Side-chain swaps in a minibinder against a cyanobacterial DUF1092 protein

A tryptophan in a loop was the landmark of this site on the target, a DUF1092 family protein from Cyanophyceae. The site also took in a proline-rich stretch, several strands and a scattering of acidic side chains.

Target sequence: MTIWQSDFYHYPKIEPQWQLVICSSDGKLIHETNCSAAQVNAKWLTKQLQQAAQGKLPTKIQVFRPQIVGLFEIATQELGIELETTRRTNALKEKLQNYSPINSKDKSKNNNSFDVEKPPPQGVPEDLWGENWNFISMSANDLINFTGDRPIPIKFAPEFLNPIKLGIASDALIPGIVVYGGRKSMVLARWLDQQKPVALNYIPTEIGKSGGLVLESGLVDRWIFATFESEAIAQAARSYEQRKQDSKGLHFLLIQPDDSGMTNTGIWLLT

The starting minibinder, 74 residues long: MGKFNRFLNILLVIFQAQGVSEEEYQILKKKLTKLFKKAKAMGVKSKDIEYLQKFYKNPDKLFEKLEEIIKKYE

All structures and binding effects described here were model predictions, and experiments might show something different.

The binder's first helix made most of the starting contacts, while its second lay against target T205 and E206. Each candidate was made from the best design so far and compared with it. Swaps always refer to binder residues.

1. K3Q replaced a first-helix lysine that formed a salt bridge with target E126. Predicted binding was about the same, and the starting design stayed in place. The glutamine found no lasting partner on the target, which suggested that this charge pair was dispensable.

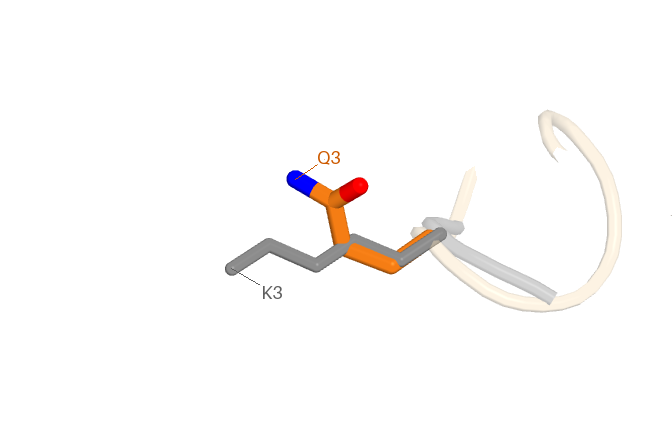
K3Q, with the old binder laid onto the new pose, the old side chain gray and the new one orange; target residues, blue in close-ups, were too distant to draw here. These views use one predicted model apiece and draw its polar contacts as dashes; the text goes by what most predictions agree on, which may be fewer bonds.

2. R6K changed a first-helix arginine that rested against target W129 and hydrogen-bonded to the backbone of V124. Computed binding hardly moved, and the swap was not kept. The binder shifted its pose, and the lysine paired with target E131 while binder K3 lost hold of E126. One set of contacts seemed to have been traded for another of similar worth.

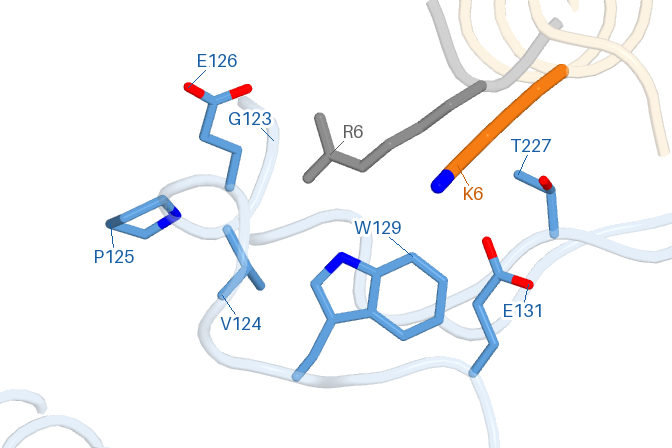
R6K among target residues including V124, E126, W129 and E131.

3. Q16V altered a first-helix glutamine that lay against target T205 and hydrogen-bonded to its backbone. Predicted binding was far stronger, and this became the best design so far. Valine kept the packing without the hydrogen bond, and binder Y25 gained a hydrogen bond to target E206. A compact nonpolar side chain probably suited this strand because it could settle there without shedding bound water from an amide or giving up much flexibility.

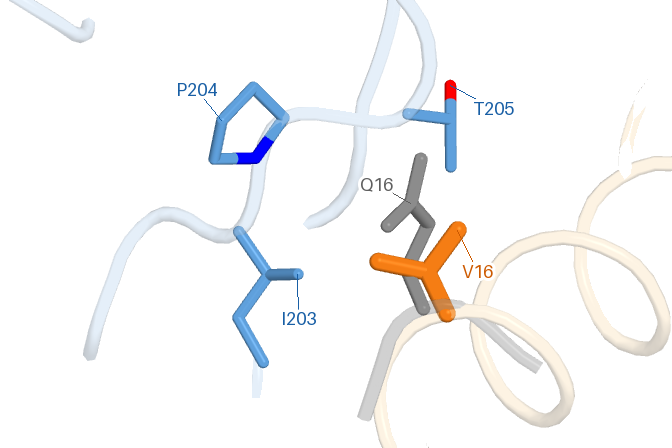
Q16V beside target I203, P204 and T205.

4. N5K/Y56R changed a first-helix asparagine that only grazed target E229 and a loop tyrosine that leaned on target P120. Computed binding went up, and both swaps were carried forward. K5 formed a salt bridge with E229, while R56 lay against target P120 and Q122 and hydrogen-bonded to the backbone of P120 and P121. Lysine complements an acid and arginine can donate to backbone carbonyls, so this candidate alone could not assign the credit.

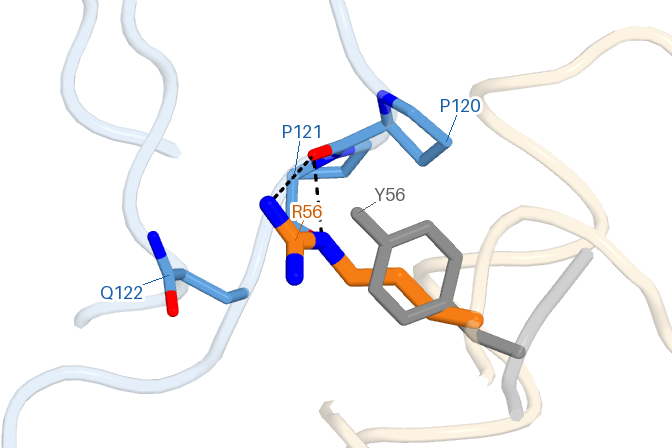
Y56R beside target P120, P121 and Q122.

5. F7H exchanged a first-helix phenylalanine that touched target E126. The candidate was predicted to bind more tightly and became the best design so far. Histidine settled against target W129, and in the binder's third helix, S46 gained a hydrogen bond to target E126 and K47 a salt bridge to D127. The smaller, more polar ring may have suited these acidic surroundings and let the third helix engage.

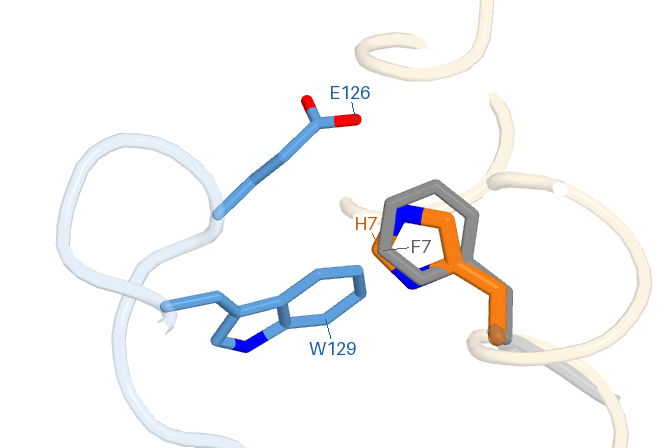
F7H with target E126 and W129.

6. I14L reshaped a first-helix side chain that sat against target P121 and I224. Predicted binding was essentially unchanged, so isoleucine stayed. Leucine reached the same partners, suggesting that this nonpolar patch accepted either branching pattern.

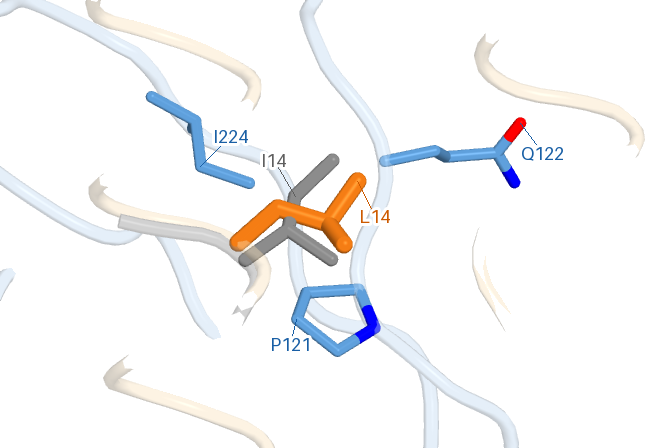
I14L near target P121, Q122 and I224.

7. Q18W put a large aromatic ring in place of a first-helix glutamine that touched target P120. Computed binding held level, and the swap was set aside. Tryptophan extended the contact to target P119. Aromatic rings often stack well on prolines, but here the wider contact brought no evident benefit.

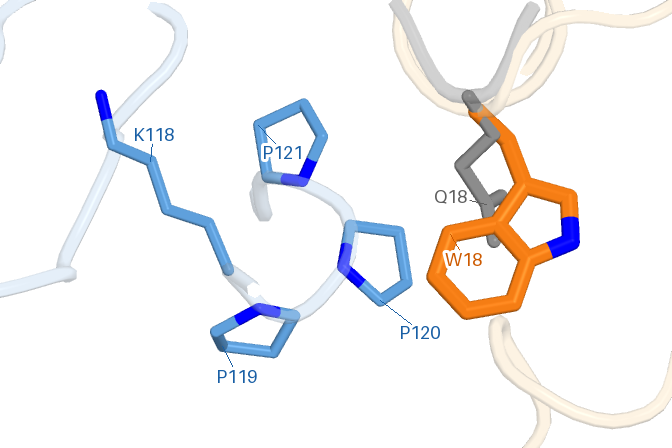
Q18W alongside target K118, P119, P120 and P121.

8. Y25Q replaced a second-helix tyrosine that lay across target T205 and E206 and hydrogen-bonded to the latter. The candidate was expected to bind about as well, and tyrosine was retained. Glutamine still touched T205 and bonded to the E206 backbone, while binder E22 gained a hydrogen bond to the backbone of target I207. These polar contacts may have made up for the missing ring.

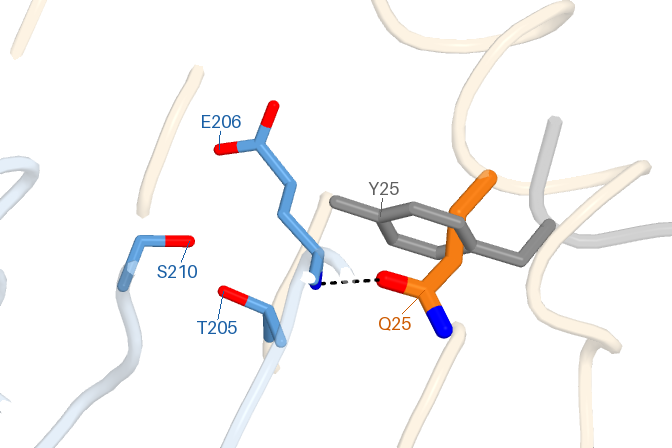
Y25Q with target T205, E206 and S210.

9. K29H changed the second-helix lysine that formed a salt bridge with target E206. There was little difference in predicted binding, and lysine stayed. Histidine only brushed E206, which lost its hydrogen bond to binder Y25 and gained one to binder Q26. With other partners nearby, this glutamate apparently did not need the lysine.

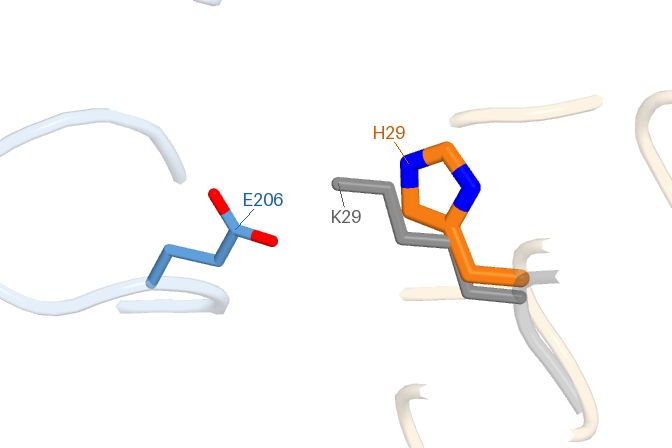
K29H near target E206.

10. I10L/Q53N altered a first-helix isoleucine nestled among target G123, W129 and I224, and a third-helix glutamine that hydrogen-bonded to the G123 backbone. Predicted binding was weaker, and the pair was dropped. Leucine kept W129 and I224 but lost G123, while the shorter asparagine merely skimmed target Q122. Losing the grip on G123 was a plausible cause, though neither swap was tested alone.

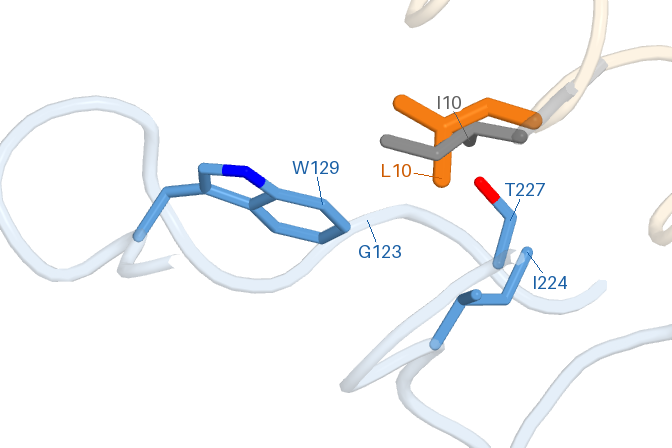
I10L among target G123, W129, I224 and T227.

11. N9Y/R56L replaced a first-helix asparagine that touched target T227 and hydrogen-bonded to E229, along with the loop arginine bonded to the backbone of target P120 and P121. Computed binding stayed about level, and neither swap was kept. Tyrosine preserved the asparagine's contacts and added target S210, whereas leucine made only glancing contact with P121. Either a gain offset a loss, or neither change mattered much.

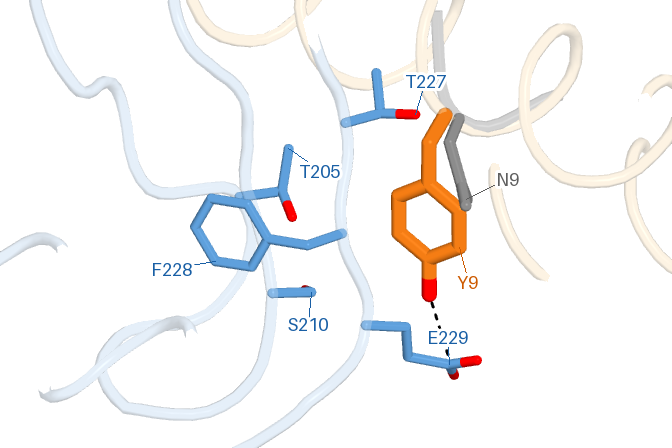
N9Y with target residues including S210, T227 and E229.

12. E50K/R56Y reversed a third-helix charge and returned the arginine beside target P120 and P121 to tyrosine. E50 had rested against target E126 and hydrogen-bonded to its backbone, despite their like charges. The candidate was predicted to bind more weakly and was discarded. K50 made no persistent contact, Y56 touched P120 without the backbone bonds, and binder H7 and N9 lost target W129 and E229, respectively. The glutamate's fit may have outweighed its charge repulsion, although the paired swap left that uncertain.

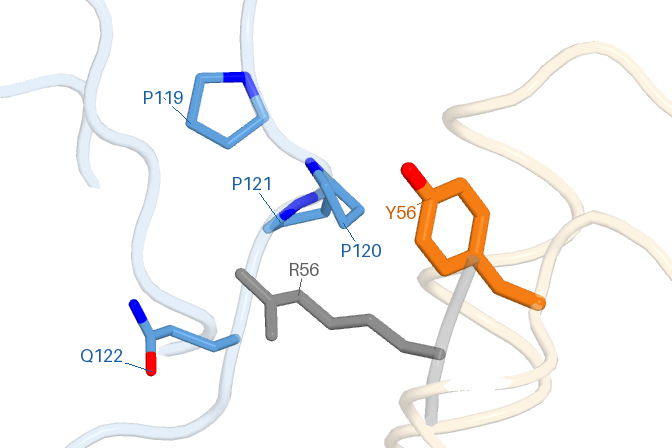
R56Y beside target P119, P120, P121 and Q122.

13. R6P/V13M changed two first-helix residues, the arginine against target W129 and a valine against target T205 and I224. Predicted binding was much the same, and the pair was not adopted. Proline still touched W129, and methionine added target I203, G211 and G212 to the valine's partners. Proline can strain a helix, so it may have cancelled a benefit from the wider packing, but both swaps could also have been neutral.

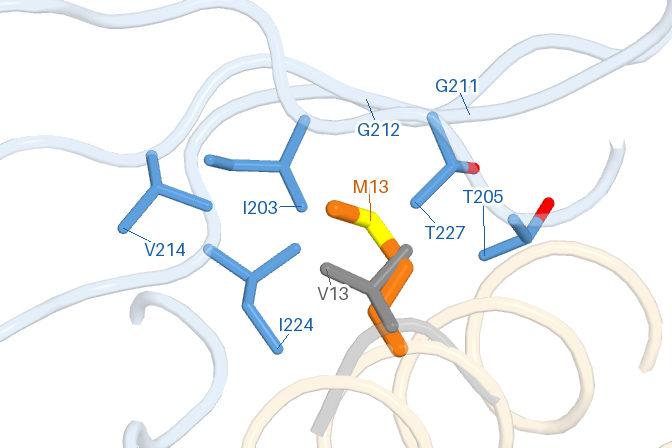
V13M among target residues including I203, T205, G211, G212 and I224.

14. R56Y, on its own, replaced the arginine that hydrogen-bonded to the backbone of target P120 and P121. Computed binding showed no clear change, and arginine stayed. Tyrosine lay against P120 without those bonds, so they appeared to be optional. This pointed to E50K as the likelier cause of the loss in candidate 12 and, less directly, to N5K as the source of the gain in candidate 4.

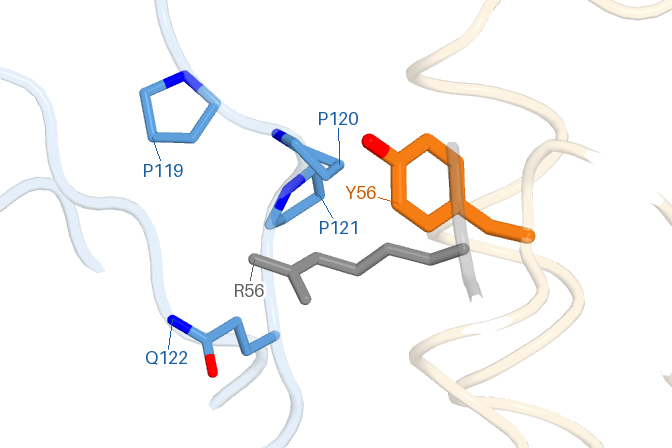
R56Y alongside the target stretch from P119 to Q122.

15. K47M/R56K exchanged the third-helix lysine paired with target D127 and the loop arginine at target P120 and P121. Computed binding went down, and both swaps were left behind. Methionine had no stable partner, while K56 kept the P120 contact and a bond to the P121 backbone. Because position 56 had tolerated a larger change, the lost salt bridge was the likelier cause, though binder H7 and E50 also lost interactions and K47M was never isolated.

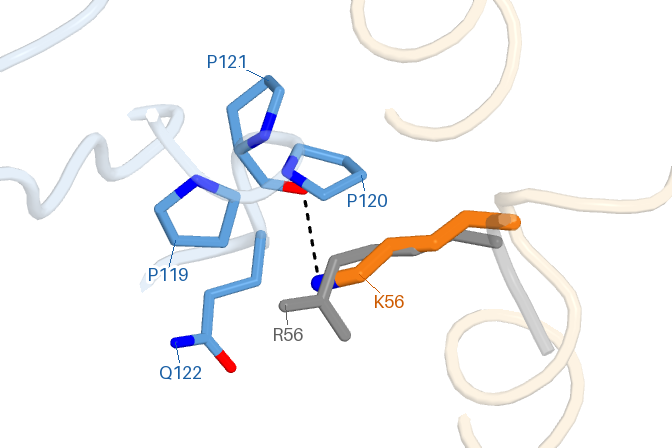
R56K near target P119, P120, P121 and Q122.

16. V16H/K57N changed the valine against target T205 and a loop lysine against target P120. The result was expected to be a weaker binder and was not kept. Histidine touched T205 and hydrogen-bonded to the backbone of target P204, and asparagine still reached P120, but binder Y25 lost target E206 and binder H7 lost W129. As in candidate 3, a larger polar residue at position 16 seemed less suitable than valine despite its hydrogen bond, although K57N may have contributed.

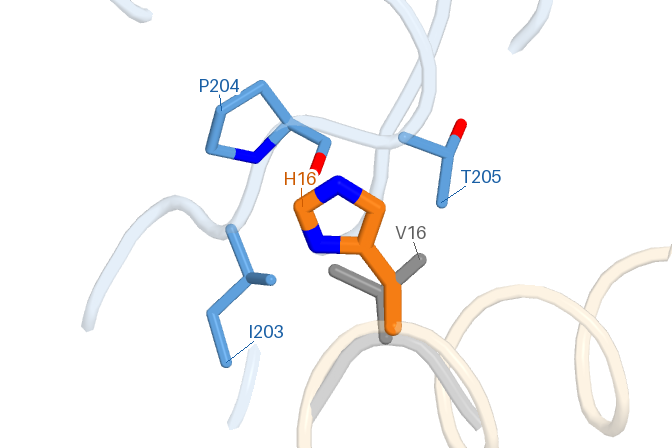
V16H beside target I203, P204 and T205.

17. R6K/Q18L replaced the first-helix arginine against target W129 and the glutamine against target P120. The candidate was predicted to bind about as tightly, so the best design so far stood. Each new side chain kept its predecessor's partner, in line with the tolerance seen earlier at both positions.

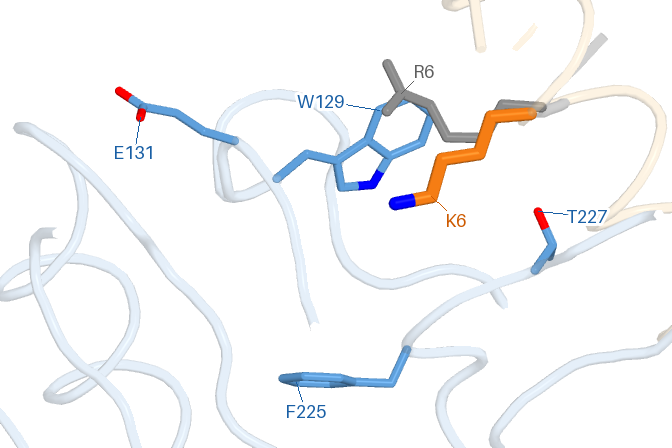
R6K with target W129, E131, F225 and T227.

The best design overall was candidate 5, which carried N5K/F7H/Q16V/Y56R. Its predicted binding was far stronger than that of the starting design, and its interface was modelled with confidence.

Its sequence: MGKFKRHLNILLVIFVAQGVSEEEYQILKKKLTKLFKKAKAMGVKSKDIEYLQKFRKNPDKLFEKLEEIIKKYE

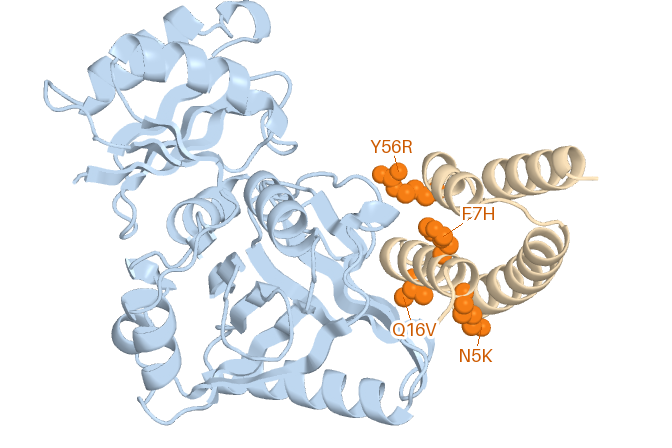
The whole final complex, with the target pale blue, the binder pale orange and the side chains of N5K/F7H/Q16V/Y56R as orange spheres.

The predictions favored a first helix with a nonpolar face, in which binder I10, V13, I14, V16 and A17 covered target P121, G123, W129, T205 and I224. The clearest preferences, each isolated by a single swap, were for compact, nonpolar valine over glutamine at position 16 and for histidine over phenylalanine at position 7, beside target W129.

Around that face, the favored design offered well-placed polar partners. Binder K5 and K47 paired with target E229 and D127, binder S46 and E50 hydrogen-bonded to target E126, and binder Q53 reached the backbone of target G123. Support for these was less direct, coming from paired swaps or, for S46, from contacts alone. Binder positions 3, 6, 14, 18, 25, 29 and 56 each accepted another side chain with little change in computed binding.

The changes to avoid, all seen in pairs with weaker predicted binding, were a bulky polar residue at position 16, removal of the positive charge at 47, charge reversal at 50, and I10L together with Q53N. Extra contacts or added positive charge did not guarantee a gain on this acidic site. The predictions favored close nonpolar packing along the first helix, bordered by polar side chains that could actually reach their partners.